Scientist: The target is a bacterial DNA alkylation repair enzyme, or possibly one domain of it, with this sequence: MLQGLVIGSIKQAPQEKLPLIAQFIPKIDNWSVCDSFCSGLKFTKTNQALVWDFLQPYCQSTNAYDVRFAVVILLNYYVDEQYIQKTLQLLDDISHEDYYVKMALAWAVSICYIKMPKQTMPYLKNNHLDLFTYNKALQKITESLRIDADTKQIIRAMRRK

The starting minibinder is: QSSSSLSERIRARIAFLDQMIKAIRQAARSAPGSSEERREFLEFEFQHLLFLKQELEDELDEQ

The two are predicted to dock like this:
Amino acid sequence: MLQGLVIGSIKQAPQEKLPLIAQFIPKIDNWSVCDSFCSGLKFTKTNQALVWDFLQPYCQSTNAYDVRFAVVILLNYYVDEQYIQKTLQLLDDISHEDYYVKMALAWAVSICYIKMPKQTMPYLKNNHLDLFTYNKALQKITESLRIDADTKQIIRAMRRK
Amino acid sequence: QSSSSLSERIRARIAFLDQMIKAIRQAARSAPGSSEERREFLEFEFQHLLFLKQELEDELDEQ
Repeated sequence: MLQGLVIGSIKQAPQEKLPLIAQFIPKIDNWSVCDSFCSGLKFTKTNQALVWDFLQPYCQSTNAYDVRFAVVILLNYYVDEQYIQKTLQLLDDISHEDYYVKMALAWAVSICYIKMPKQTMPYLKNNHLDLFTYNKALQKITESLRIDADTKQIIRAMRRK
Repeated sequence: QSSSSLSERIRARIAFLDQMIKAIRQAARSAPGSSEERREFLEFEFQHLLFLKQELEDELDEQ
């Protein structure tokens, strides 16, 4: 379905895009479609406050791809000085059993560290992530193209049993 | 026979992904001073390739 890919590219007022986005999200049934859809919502970069309010109820959904949508929007558009602390708090508060939600959480936390290590390291040392999600986030940091070898050794030493 | 051929096709796709992963690693190393946008793009593509590879490896293990 190409409908979701069109939403990000159309020229409409930001507020008019939100109903279209809300209509598409229930159709998402795999991680690739979810992530591609989120990546195309670049209008978020200049409308962060609007989309921040829009994404909040998805963080609490029982539907795995609702939650993944919220997490992938956060990692794409809310890893900056203004939002980093709020983003980390939202990620810490998400508790969902689904594998693709946990993988997205791990990915989001890793991006927070890669882009903003000073702000994210205290969170890595004191958080409520489950064991799988936490260790997976560290793994993604050590796999990163942007982290030097000495730092990767430090991160590896932080794995939990 | 048919399942053996499927496994061979999955392995070929994994090998292709390994080539793409290697190319992205080289691109990341050979571009000191590249823009933040380019570095973010390479990181995203890299993570997607690793995830695709893992999905194929899981599928192969089910054969």

Colleague: All structures and binding outcomes here are computed, not measured.

Scientist: How does binding shift, if at all, with E43V+Q54E+D58H in the binder?

Colleague: It is predicted to shift sharply upward, so this variant becomes the baseline. All three replacements lie in the binder's second helix. V43 gives up glutamate's hydrogen bonds to the target's S144 and L145 backbone, retaining contact with R146. Q54 has no steady partner, whereas E54 lies against target M103 and forms salt bridges with K136 and K140. H58 reaches target Y99 and Y100, which D58 does not. Pairing an acid with lysines and a ring with tyrosines plausibly helps, but the whole pose also moves, so no single replacement can take the credit.

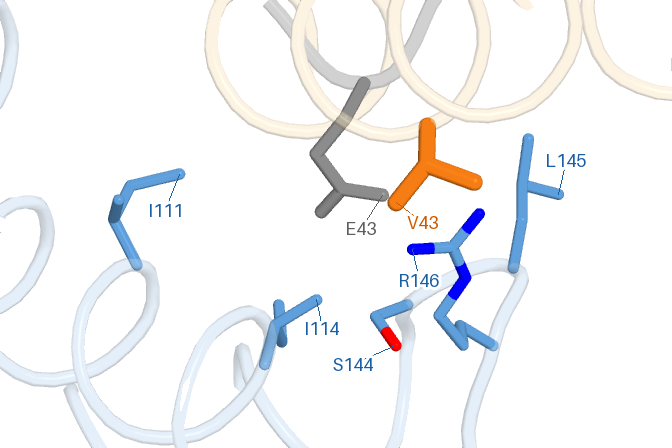
E43V near target S144, L145 and R146, with the old side chain gray, the new one orange and target residues blue. In every panel, a dashed line is a polar contact in that particular model; only those that persist from model to model count as bonds in the text.

Scientist: Does F46Y weaken binding?

Colleague: No, predicted binding looks unaffected, and F46 stays. The phenylalanine rests against S144 and L145 in a target loop, while tyrosine keeps only L145. The added hydroxyl finds no hydrogen-bond partner on the target.

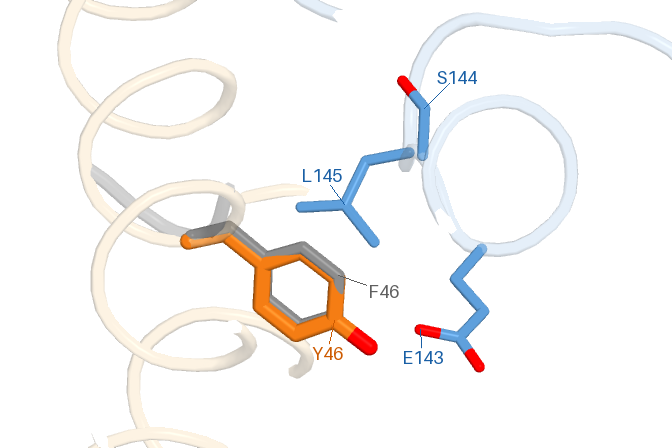
F46Y beside target E143, S144 and L145.

Scientist: Is the R25Y+R39K+E54A version a better binder than the baseline?

Colleague: No, it is predicted to be far poorer. In the first helix, Y25 touches target L145 just as arginine does, and K39 loses only a glancing contact with R146. A54, however, forfeits both lysine salt bridges and merely grazes target Y99 and M103. That lost charge pairing is the likeliest cause, though it isn't isolated.

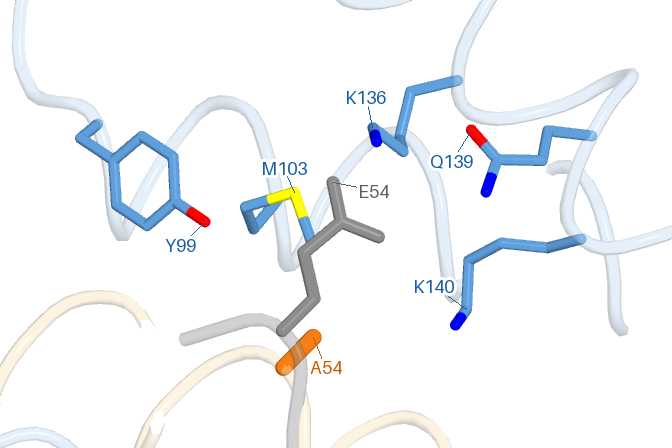
E54A among target Y99, M103, K136 and K140.

Scientist: Which way does E62G move binding?

Colleague: Neither way appreciably, in the prediction, so the baseline stands. E62, near the binder's C-terminus, only brushes target Y100, and glycine has no steady contact. This side chain seems to contribute little.

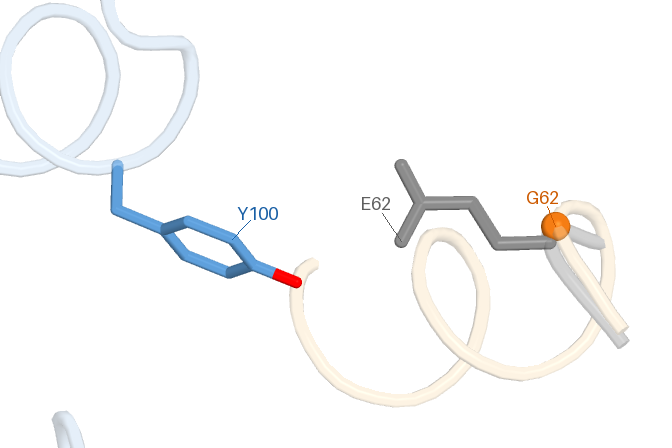
E62G near target Y100.

Scientist: Does Q47L+F51W+E62M weaken binding?

Colleague: Yes, the predicted loss is large. Binder Q47 hydrogen-bonds to target S110 and the K140 backbone while touching I111 and I114. Leucine cannot make those bonds and keeps only I114. Binder F51 nestles among target M103, A106, W107 and K140, and the bulkier tryptophan trades A106 and K140 for A104. M62 has no steady partner. A poorer fit at 47, 51 or both probably accounts for the drop.

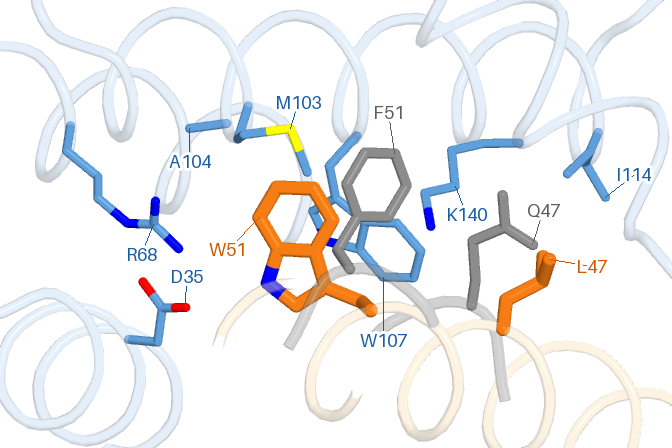
F51W and Q47L with target M103, A104, W107, I114 and K140.

Scientist: Does H48K make a better binder than the baseline?

Colleague: Yes, it is predicted to be better, and K48 is carried forward. Histidine hydrogen-bonds to target D35 and leans on W107. Lysine keeps only W107, and binder F44 also loses target I114, so the contacts don't explain the gain. A positive charge near an indole ring and an aspartate could be favorable, but that is an inference.

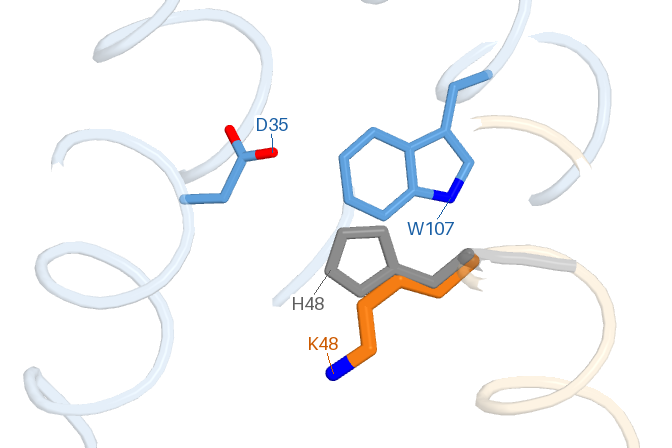
H48K beside target D35 and W107.

Scientist: What shift comes with L42M+Q47Y+H58T?

Colleague: A steep downward one in predicted binding, and the variant is dropped. The complex has no reliable modelled arrangement, so the new contacts are unknown. In the baseline, L42 only skims target L145, Q47 fits between S110, the isoleucines and K140, and H58 meets the two tyrosines. Tyrosine may be too large at 47, or threonine too short at 58.

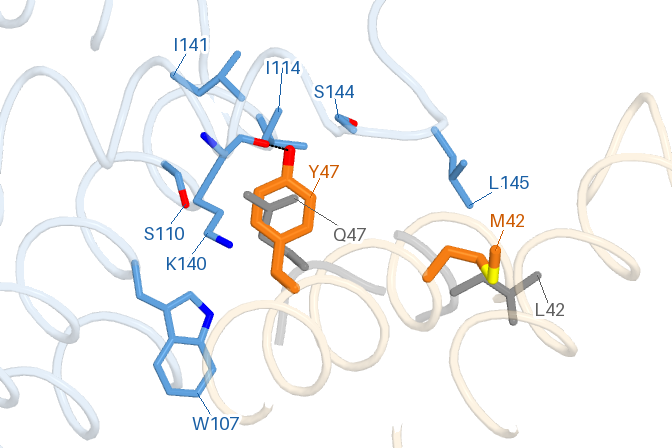
Q47Y and L42M near target S110, I114, K140 and L145.

Scientist: Is binding weakened by S3R+F44M+Q47I?

Colleague: No, it is predicted to hold about level, and the baseline stays. Position 3 has no steady target contact either way. F44 touches target L75 and I111, while M44 reaches I111, I114 and K115. I47 gives up glutamine's hydrogen bonds and sits against I114 and S144. Those bonds are therefore apparently dispensable in this combination, perhaps because hydrophobic contact compensates, which cautions against blaming their loss alone for the Q47L variant's decline.

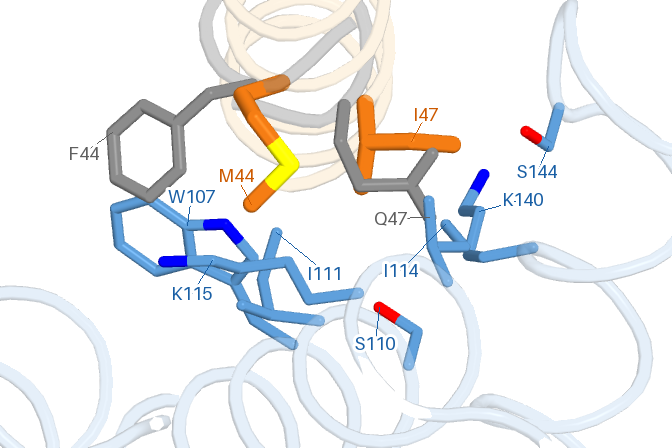
Q47I and F44M near target S110, I111, I114, K115 and S144.

Scientist: Would R39H+L42Y+E54L outdo the baseline?

Colleague: No, it is expected to bind far more poorly, and its placement on the target is too uncertain to read contacts from. Replacing R39 removes a positive charge near target R146, which should be harmless, and L42 is peripheral. Leucine at 54 cannot form salt bridges with K136 and K140, so suspicion again falls on losing E54.

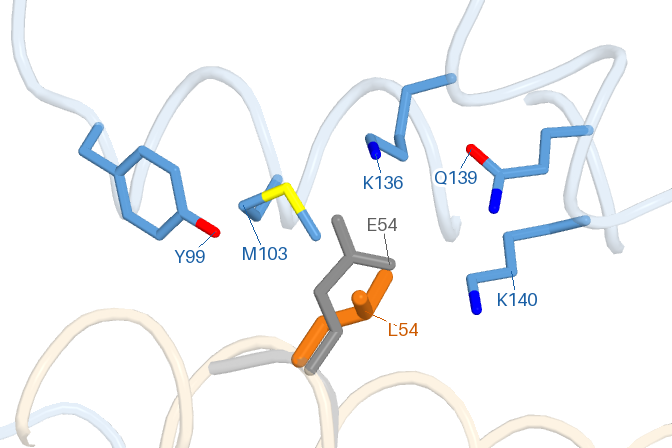
E54L among target M103, K136, Q139 and K140.

Scientist: Does binding shift with F46H?

Colleague: It doesn't shift noticeably in the prediction, so F46 remains. Like tyrosine, histidine keeps target L145 and loses S144. Nearby, binder F44 gains target I114 while V43 loses L145. This loop appears to accept a smaller, more polar ring.

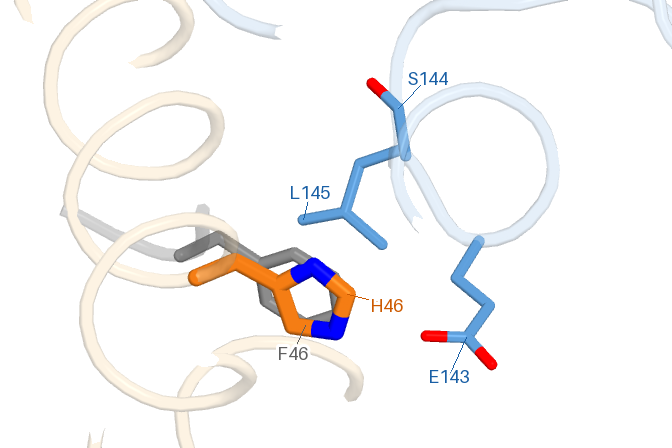
F46H next to target E143, S144 and L145.

Scientist: Does F46H+E55M+L56A weaken binding?

Colleague: No, computed binding is about the same, and the baseline is unchanged. H46 again touches L145. E55 has mixed surroundings, forming a salt bridge with target R68 but sitting near the like-charged D35. Methionine removes both charge interactions and lies against W31, R68, Y100 and M103, so gains and losses may cancel. A56 grazes target W31, where L56 has no steady contact, and binder E59 gains a hydrogen bond to W31.

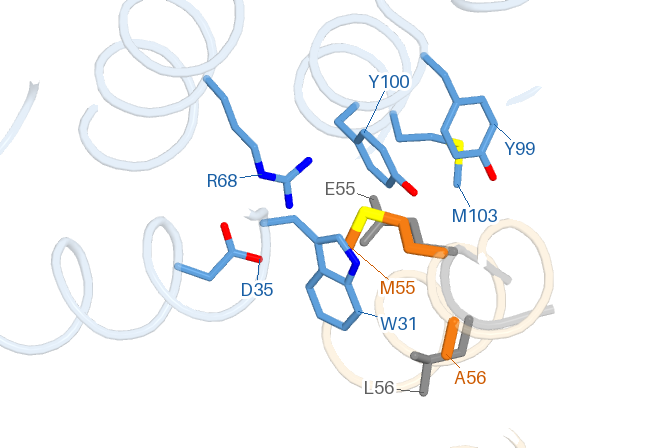
E55M and L56A near target W31, D35, R68, Y100 and M103.

Scientist: Is F44M+F46S+L56F an improvement on the baseline?

Colleague: No, its predicted binding is poorer. M44 again exchanges target L75 for I114 and K115, S46 keeps L145 but not S144, and F56 gains W31. Polar contacts even appear elsewhere, including a salt bridge from binder E40 to target K115, so the contacts offer no clear explanation. Since M44 also appears in a neutral variant, the missing ring at 46 or the added bulk at 56 is more suspect.

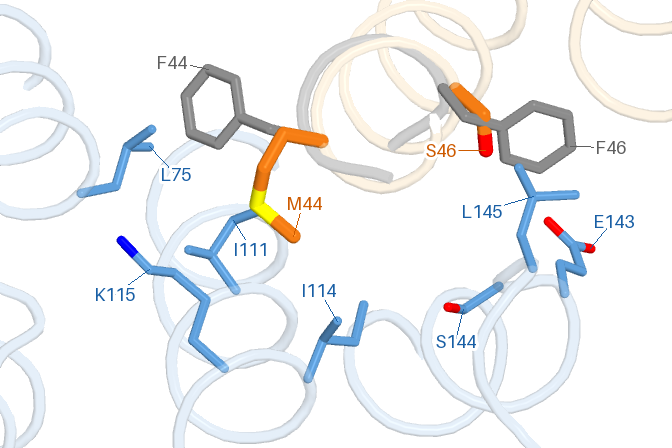
F44M and F46S with target L75, I111, I114, K115 and L145.

Scientist: How does binding respond to F46W+K48M+H58Y?

Colleague: It is predicted to fall steeply, with no dependable binding geometry. The variant enlarges the rings that face target L145 and the Y99 and Y100 pair, and removes the positive charge beside W107. Losing that charge would fit the H48K result, but crowding by either ring is also possible.

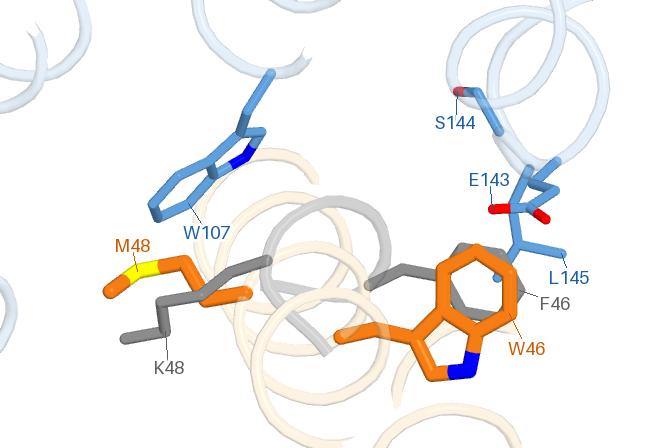
F46W and K48M near target W107, S144 and L145.

Scientist: Does R39F+L50E+E54L weaken binding?

Colleague: Yes, greatly according to the prediction, which yields no trustworthy docked structure. F39 removes the charge near target R146. Binder L50 lies against target E143, so glutamate there could bring repulsion, and L54 again cannot pair with the lysines. Every variant that replaces E54 fares far worse, although each also changes R39 and another position.

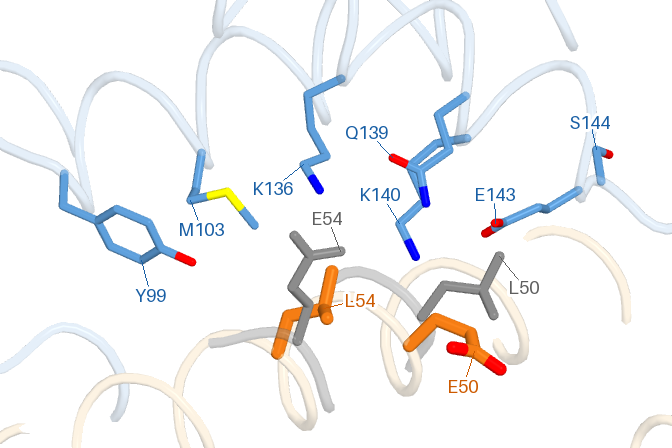
E54L and L50E near target M103, K136, K140 and E143.

Scientist: Is the F46H+L52W+E55N version better than the baseline?

Colleague: Yes, it is predicted to be the better binder and becomes the new baseline. L52 has no steady contact, whereas tryptophan lies against target W31 and D35 and hydrogen-bonds to D35. N55 gives up the R68 salt bridge, removes the like charge near D35, and touches W31 and Y100. H46 keeps L145, and binder E59 gains a hydrogen bond to W31. F46H alone is neutral, so the benefit probably comes from 52, 55 or both. M55 also removes that charge, without a gain in its variant, which points tentatively to W52.

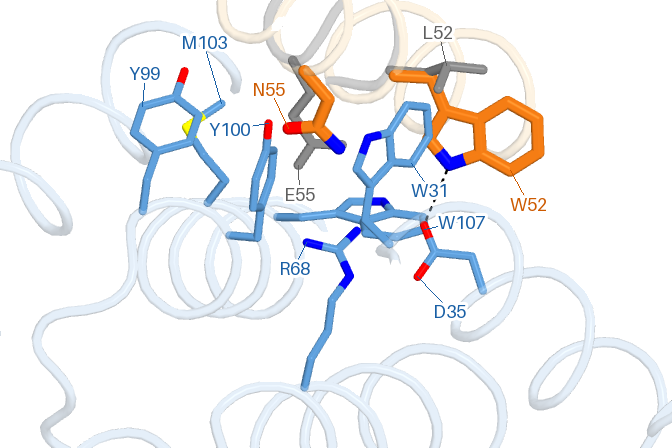
E55N and L52W near target W31, D35, R68 and Y100.

Scientist: Is there any shift with S4A+E8P+L56A?

Colleague: Predicted binding stays about level, so the baseline is kept. Positions 4 and 8, in the first helix, have no steady target contact before or after. L56 now rests on target W31, and alanine only grazes it. Binder E59 adds contact with W31 and E62 hydrogen-bonds to Y100, possibly offsetting that small loss.

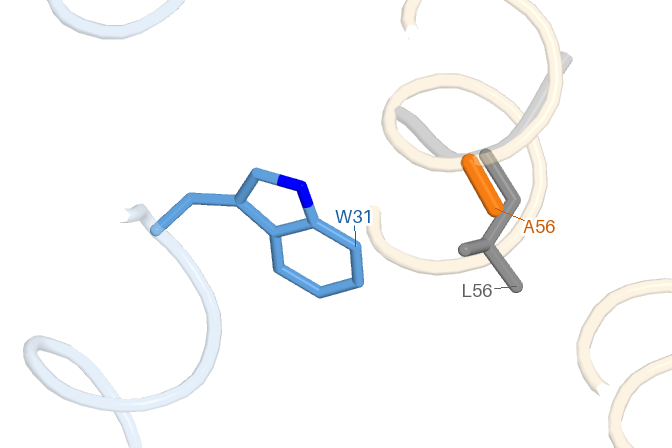
L56A beside target W31.

Scientist: Which design is best overall?

Colleague: The one carrying E43V+F46H+H48K+L52W+Q54E+E55N+D58H, which has a confidently modelled interface and is predicted to bind far better than the start: QSSSSLSERIRARIAFLDQMIKAIRQAARSAPGSSEERREFLVFEHQKLLFWKENLEHELDEQ

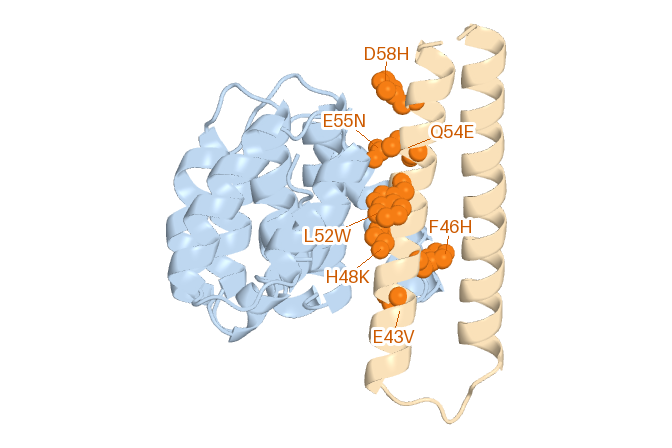
The whole final complex, with the target pale blue, the binder pale orange and side chains that differ from the start as orange spheres.

Scientist: What does this target want from a binder?

Colleague: The predictions favor an interface carried by the binder's second helix. They favor an acid at 54 between target K136 and K140, phenylalanine at 51 against M103 and W107, and lysine over histidine at 48 beside W107. Toward W31, D35 and the tyrosines, they favor tryptophan at 52, neutral asparagine at 55 and histidine at 58, though each is supported only in combination.

Position 44 suits a hydrophobic side chain near target I111, and 47 accepts glutamine or, alongside M44, isoleucine. Position 46 tolerates phenylalanine, tyrosine or histidine against L145.

On the evidence of combined replacements, the predictions argue against losing the charge at 54 or 48, putting an acid at 50 beside target E143, and enlarging the side chains at 47 or 51 to tyrosine or tryptophan.